# Editing an antibody Fv against Alba

The target is the DNA/RNA-binding protein Alba from Thermoplasma volcanium.

Target sequence: MAEENIIFVGKKPTMNYVLAVVTQFNNNANKIIIKARGKTISKAVDVAEITRHKFIPDAKYEEIRLDTETLQGERGSSNVSSIEITLSR

Starting Fv, numbered sequentially along each chain: VH: QITLKESGPTLVKPTQTLTLTCTFSGFSLSSGSDGVSWIRQPPGKALEWLASIEADDWKYNNPSLKSRLTVTKDTSKNQVVLTMTNMDPVDTATYYCARLAHAIGNIKFLGVWGQGTLVTVSS VL: DIQMTQSPSSLSTSVGDRVTITCRASQGIKNRLAWYQQKPGKAPKLLIYAASKLQSGVASRFSGSGSGTDFTFTISSLQPEDVATYFCQQNYDSLITFGQGTKLEIK

Co-folded model of the target and the binder:
Amino acid sequence: MAEENIIFVGKKPTMNYVLAVVTQFNNNANKIIIKARGKTISKAVDVAEITRHKFIPDAKYEEIRLDTETLQGERGSSNVSSIEITLSR
Amino acid sequence: QITLKESGPTLVKPTQTLTLTCTFSGFSLSSGSDGVSWIRQPPGKALEWLASIEADDWKYNNPSLKSRLTVTKDTSKNQVVLTMTNMDPVDTATYYCARLAHAIGNIKFLGVWGQGTLVTVSS
Amino acid sequence: DIQMTQSPSSLSTSVGDRVTITCRASQGIKNRLAWYQQKPGKAPKLLIYAASKLQSGVASRFSGSGSGTDFTFTISSLQPEDVATYFCQQNYDSLITFGQGTKLEIK
Repeated sequence: MAEENIIFVGKKPTMNYVLAVVTQFNNNANKIIIKARGKTISKAVDVAEITRHKFIPDAKYEEIRLDTETLQGERGSSNVSSIEITLSR
Repeated sequence: QITLKESGPTLVKPTQTLTLTCTFSGFSLSSGSDGVSWIRQPPGKALEWLASIEADDWKYNNPSLKSRLTVTKDTSKNQVVLTMTNMDPVDTATYYCARLAHAIGNIKFLGVWGQGTLVTVSS
Repeated sequence: DIQMTQSPSSLSTSVGDRVTITCRASQGIKNRLAWYQQKPGKAPKLLIYAASKLQSGVASRFSGSGSGTDFTFTISSLQPEDVATYFCQQNYDSLITFGQGTKLEIK
């Protein structure tokens, strides 16, 4: 497939994203990428840890990428931290 | 199968506001990593990106047009709406919506496009 | 704003020939570049993303390479159905900017 299994973590409750990630693993995904920007980065870490500890205990952290994105919003340019957490089993 | 289709008026008078709706199927903007982008192409000219909206609710506008553009989504209807104010004959173009897809490393690309709708701005 | 410059603006060559199109970014964009094919009256079709990754269902004669500022798109052996306009696209810093296009014809 040209596309990877990426879950963006936004404003919904943490468990919504956990269930999305778990559903992908239960549908035979080998790798899931949890991505977040700015204030939701801590929630993305929670999603990864809850998934590993409570739902998919054989999931491993394959890679964690940290980067900066310069985003062009309504109020102009801003720099935002981003994280991409790859879980594999 | 992923599909997108643009709908809205095909003729608009100068100074009026254009409202276009992108209706899509085969993906969702309520979860996952997908987004929708709006792109236009004046006849015989290059593609110009207008705006994007993503599953995590981030919105991005072309800075040269940002005062004129509003993009919103209705995830329950699988729709994205573009509003562009103060239309001028130079805005005559084919308007596309496209699925904004992602890959690791902050890669973005326009994987599936709608057929486009020609909007003519004329008296 | 990141500008994308394609070269050449038009190209006419023979079936079976190797085609090379270049795209230059005004600043470094890592590998955040895609290539599209557009036939007259049709929407663009994605061929390559992440500078070099072939989209599913795209013929293997298409390829891409490069990183930073200089990118190359190649058709290894031109086919009649490849007559189209080709565009590069960058997405560094949430902006999406397209090259002006390269019109490819068969002589």

All structures and outcomes here come from computational prediction, not from measurement.

## The heavy-chain loops and CDR-L3

What happens with heavy-chain S33A/W58S and light-chain D93T? Heavy-chain S33 hydrogen-bonds to target I6 and touches F8, heavy-chain W58 lies against target R37, L71 and V80, and light-chain D93 touches target T70.

The variant scores level with the starting design, which remains the running best. A33 keeps the backbone bond to target I6, S58 only grazes target R37, and T93 still meets target T70. The large tryptophan seems dispensable in this combination.

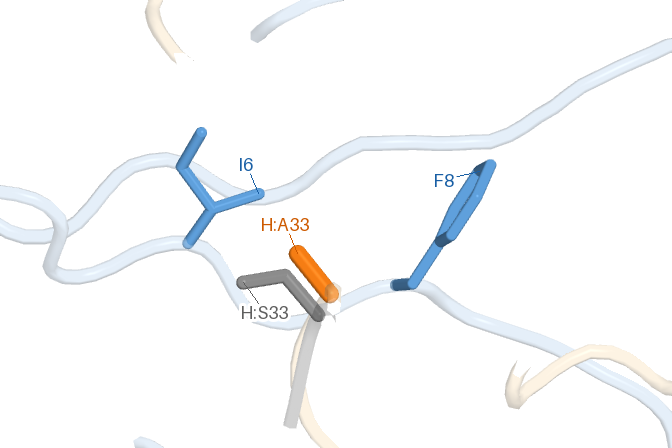
Heavy-chain S33A beside target I6 and F8, with the old side chain gray, the new one orange and target residues blue. Dashes in these pictures mark polar contacts in a single prediction; a bond that most other predictions lack is treated as absent in the text.

How does heavy-chain S33T/I104Y fare with light-chain D93L? S33 and D93 start as above, while heavy-chain I104 rests against target E4, I33 and R65.

The modelled interface deteriorates. Y104 hydrogen-bonds to target E63 and L93 still touches target T70, but T33 loses the hydrogen bonds to target I6, and light-chain K30 loses its salt bridge to target D67. These losses may outweigh the gain, though no single edit can be blamed.

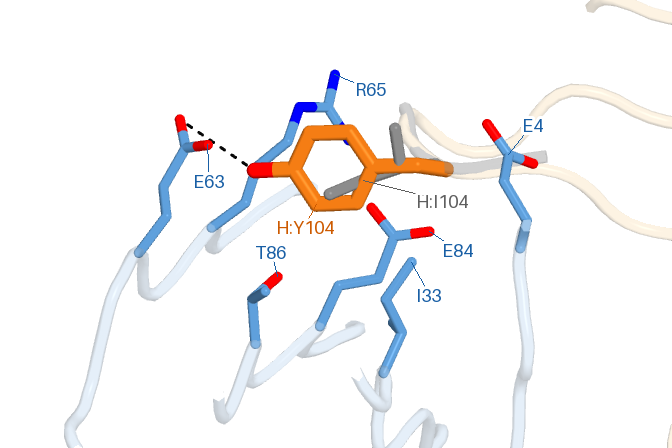
Heavy-chain I104Y with target E4, I33, E63, R65 and E84.

What does heavy-chain I104R do alone, putting a charge where isoleucine meets target E4, I33 and R65?

Predicted binding is about unchanged. The arginine forms salt bridges with target E4 and E63, but it sits near the positive R65, and heavy-chain N106 loses hydrogen bonds. Gains and costs plausibly cancel.

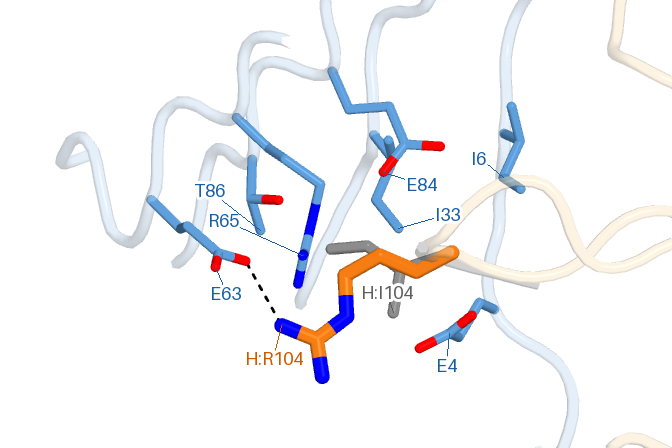
Heavy-chain I104R among target E4, I33, E63 and R65.

What about heavy-chain I104T/N106D with light-chain S94V? Near I104 and its contact with target I33, heavy-chain N106 hydrogen-bonds to target K35, D67 and S82. Light-chain S94 touches target L71 and bonds to the Q72 backbone.

This variant scores far below the running best. The prediction cannot place the antibody reliably, so there are no new contacts to read. An aspartate might be repelled by target D67, E69 and E84, but the other edits could also contribute.

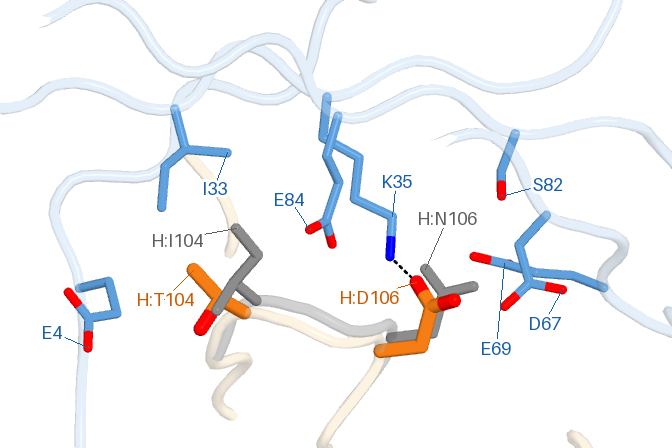
Heavy-chain I104T/N106D with target I33, K35, D67, E69, S82 and E84.

What follows from heavy-chain S33P, where serine bonds to the target I6 backbone and touches F8?

The modelled interaction holds about steady. Proline, which has no backbone NH or hydroxyl, touches target I6 without hydrogen-bonding. Losing those bonds is therefore unlikely to explain the earlier S33T variant by itself.

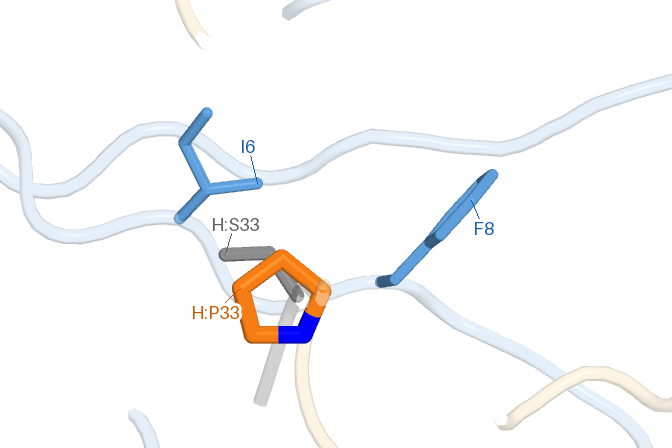
Heavy-chain S33P next to target I6 and F8.

What is the effect of heavy-chain E54K/I104K? E54 touches target F8 and forms a salt bridge with R37, while I104 lies against target E4, I33 and R65.

The pair is predicted to diminish binding sharply. K104 pairs with target E63, but K54 brings positive charge beside target R37, and heavy-chain D56 also loses its bridge to that arginine. Since a positive residue is tolerated at 104, the charge reversal at 54 is the likelier cause.

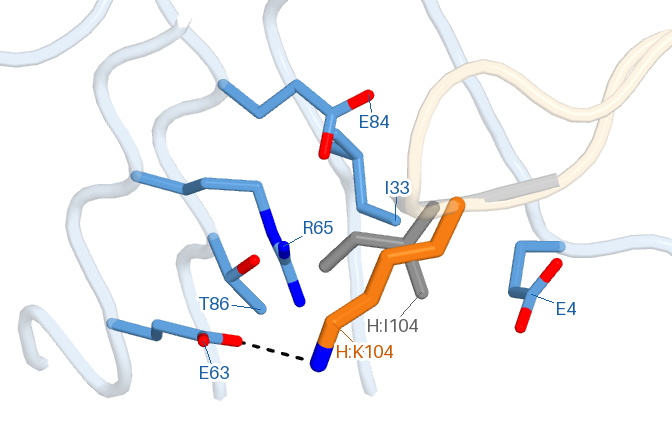
Heavy-chain I104K with target E4, I33, E63 and R65.

How does heavy-chain N61Q/I104F compare? The N61 backbone pairs with that of target Q72, and I104, besides its side-chain contacts, bonds through its backbone to target E4.

The modelled interaction probably gets weaker. Q61 keeps its pairing and adds a bond to target E74. F104 touches target I33, E63, R65 and E84 but lets go of E4. With the tyrosine variant, this hints that aromatic rings suit position 104 poorly, though neither is tested alone.

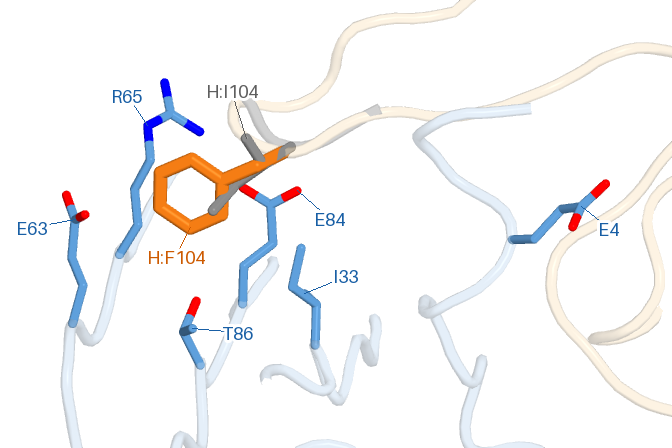
Heavy-chain I104F amid target E4, I33, E63, R65 and E84.

What if heavy-chain G105K adds a side chain where glycine's backbone bonds to target E84?

The variant scores about the same as the running best. The bond survives and the lysine lies against target R65, while heavy-chain I104 loses touch with target I33 and R65. That loss and the neighbouring like charges may offset the new contact.

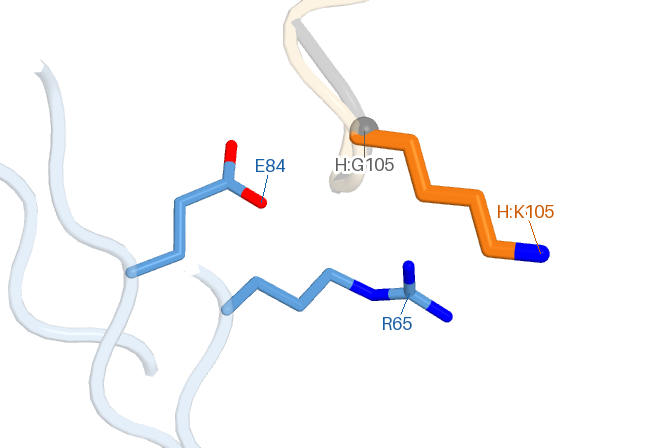
Heavy-chain G105K beside target R65 and E84.

What comes of heavy-chain W58Y/Y60W/A101R? W58 covers target R37, L71 and V80, Y60 bonds to target R37 and touches L71, and A101 scarcely reaches target E3.

The modelled interface rates much as before, so the starting design stays the running best. Y58 bonds to the target R37 backbone, and W60 rests on target R37 and L71. R101 forms a salt bridge with target E3 as heavy-chain R99 loses its own, which looks like an even exchange.

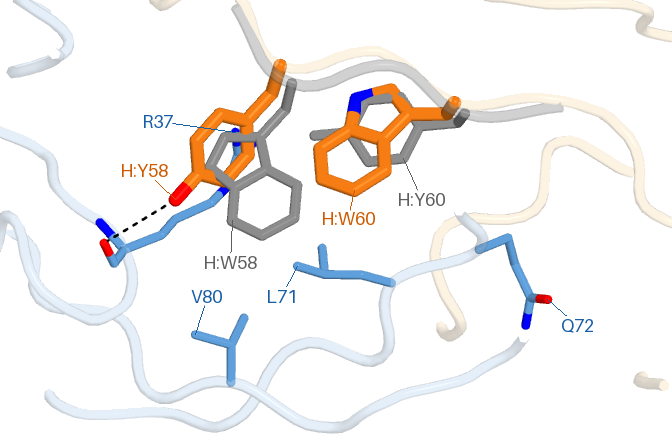
Heavy-chain W58Y/Y60W with target R37, L71, Q72 and V80.

## Around CDR-H1 and CDR-H3

What happens with heavy-chain S31I/A103L and light-chain D93S? Heavy-chain S31 only brushes target K12, heavy-chain A103 skims target E4, I6 and E84, and light-chain D93 touches target T70.

The modelled interface improves, and all these edits pass into the running best. I31 settles against target I7, K12 and the helix residues N16 and Y17. L103 meets target E4, while S93 nearly leaves target T70. Added nonpolar packing is a likely reason, although the edits' shares cannot be separated.

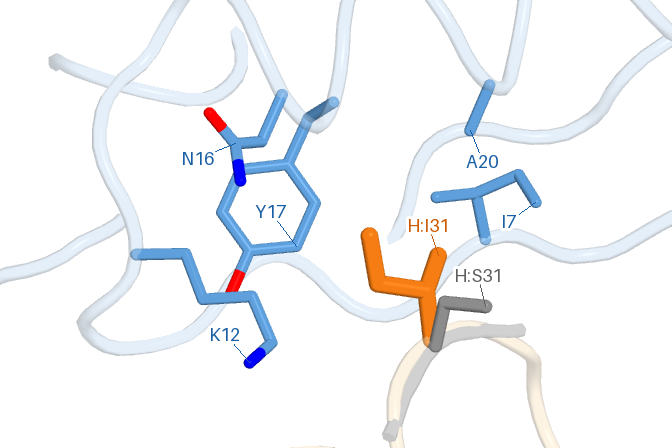
Heavy-chain S31I with target I7, K12, N16, Y17 and A20.

How does heavy-chain S33T/N106Q do on this background? S33 pairs with the target I6 backbone and touches F8, while N106 bonds to target K35 and D67 and touches E69.

The modelled interaction gets much weaker. T33 merely touches target I6, and Q106 bonds to target E69 and S82 instead of K35 and D67. The longer amide may fit this polar site badly, but threonine at 33 also appears in an earlier losing variant and may share responsibility.

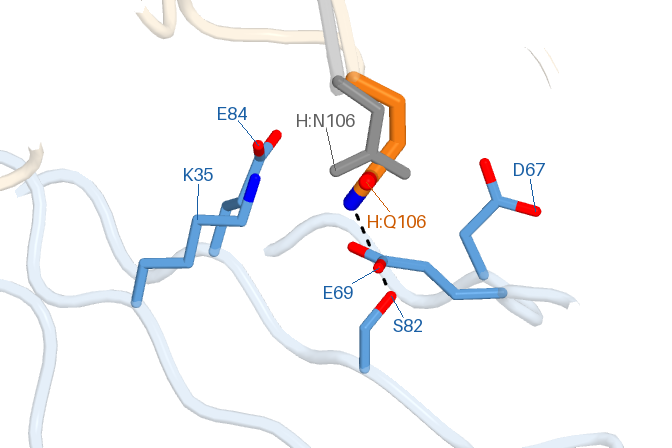
Heavy-chain N106Q among target K35, D67, E69, S82 and E84.

## Around target F8 and Q72

What does heavy-chain A55P change, given that the alanine has no consistent contact with the target?

It is predicted to boost binding slightly and joins the running best. P55 meets target F8, and heavy-chain D57 gains a salt bridge to target K12. Proline may also help by stiffening CDR-H2.

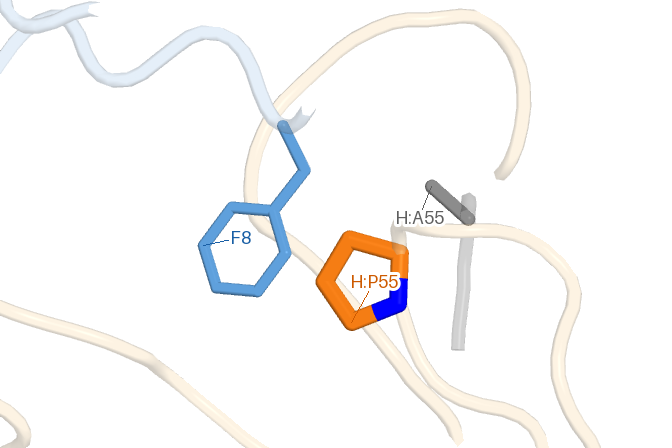
Heavy-chain A55P beside target F8.

And heavy-chain G32W, at a glycine whose backbone pairs with that of target F8?

This variant scores below the running best. The tryptophan reaches target N5, I6, I7 and Q24, but the backbone bond to F8 shifts to heavy-chain I31, and heavy-chain D57 loses its bridge to target K12. The bulk probably forces the loop into a less favorable position.

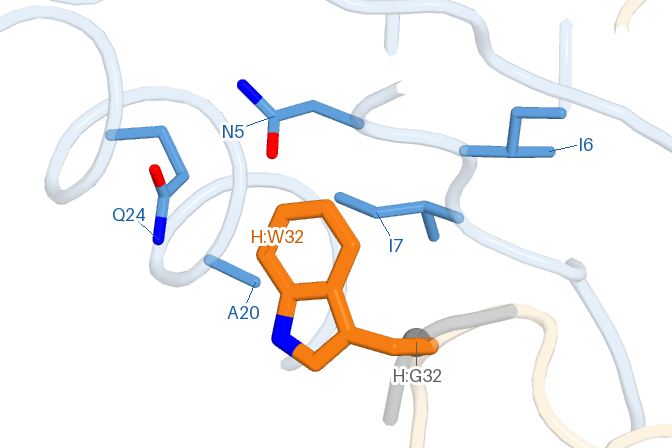
Heavy-chain G32W with target N5, I6, I7, A20 and Q24.

What results from heavy-chain Y60F with light-chain L95A? Y60 now lies against target L71 and Q72, and L95 makes only glancing contact with that glutamine.

The modelled interaction gets slightly stronger, and both edits are kept. F60 retains the ring contacts, A95 rests against target Q72, and heavy-chain N61 regains its backbone bond there, although heavy-chain P55 leaves target F8. The smaller side chains may together let the stretch around target Q72 sit closer.

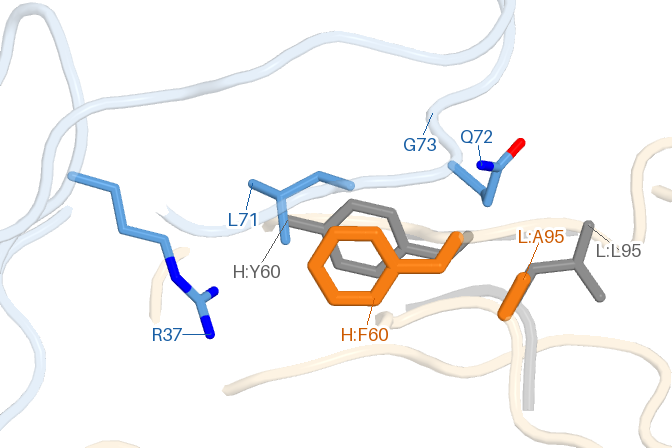
Heavy-chain Y60F and light-chain L95A with target R37, L71, Q72 and G73.

## The whole interface

Which design comes out best? It carries heavy-chain S31I/A55P/Y60F/A103L and light-chain D93S/L95A. It scores far above the start, and its interface is confidently predicted.

Final sequence: VH: QITLKESGPTLVKPTQTLTLTCTFSGFSLSIGSDGVSWIRQPPGKALEWLASIEPDDWKFNNPSLKSRLTVTKDTSKNQVVLTMTNMDPVDTATYYCARLAHLIGNIKFLGVWGQGTLVTVSS VL: DIQMTQSPSSLSTSVGDRVTITCRASQGIKNRLAWYQQKPGKAPKLLIYAASKLQSGVASRFSGSGSGTDFTFTISSLQPEDVATYFCQQNYSSAITFGQGTKLEIK

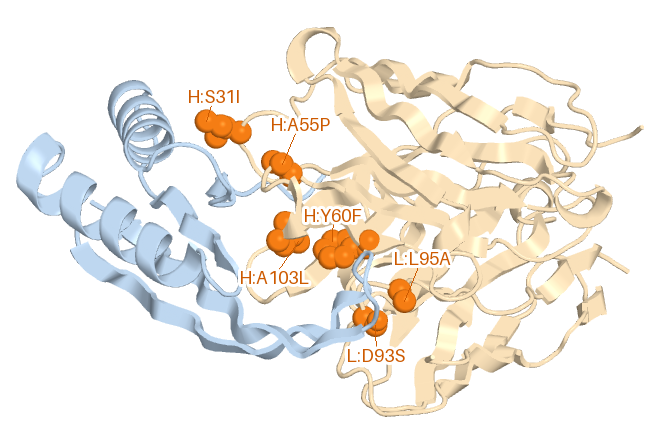
The final complex, with the target pale blue, the binder pale orange and side chains that differ from the start as orange spheres.

What does this target want from a binder? The predictions favor keeping a polar core. Acidic heavy-chain E54 and D56 face target R37, and heavy-chain N106 offers a short, neutral amide to target K35 and D67. Heavy-chain G32 and N61 pair with the target backbone at F8 and Q72, and light-chain S94 bonds to target T70 and Q72.

Around that core, they favor nonpolar side chains: heavy-chain I31 against the target helix, L103 beside target A2 and E4, I104 on target I33, and proline at heavy-chain 55. Near target L71 and Q72, they prefer heavy-chain F60 together with a small light-chain residue 95. Of the retained edits, only A55P is tested alone.

The predictions argue against positive charge at heavy-chain 54, bulk at 32, aspartate or glutamine at 106, and possibly threonine at 33 or aromatic rings at 104. Except at position 32, these cautions rest on combined edits. New salt bridges from heavy-chain 101 or 104 bring no predicted gain in the variants tried.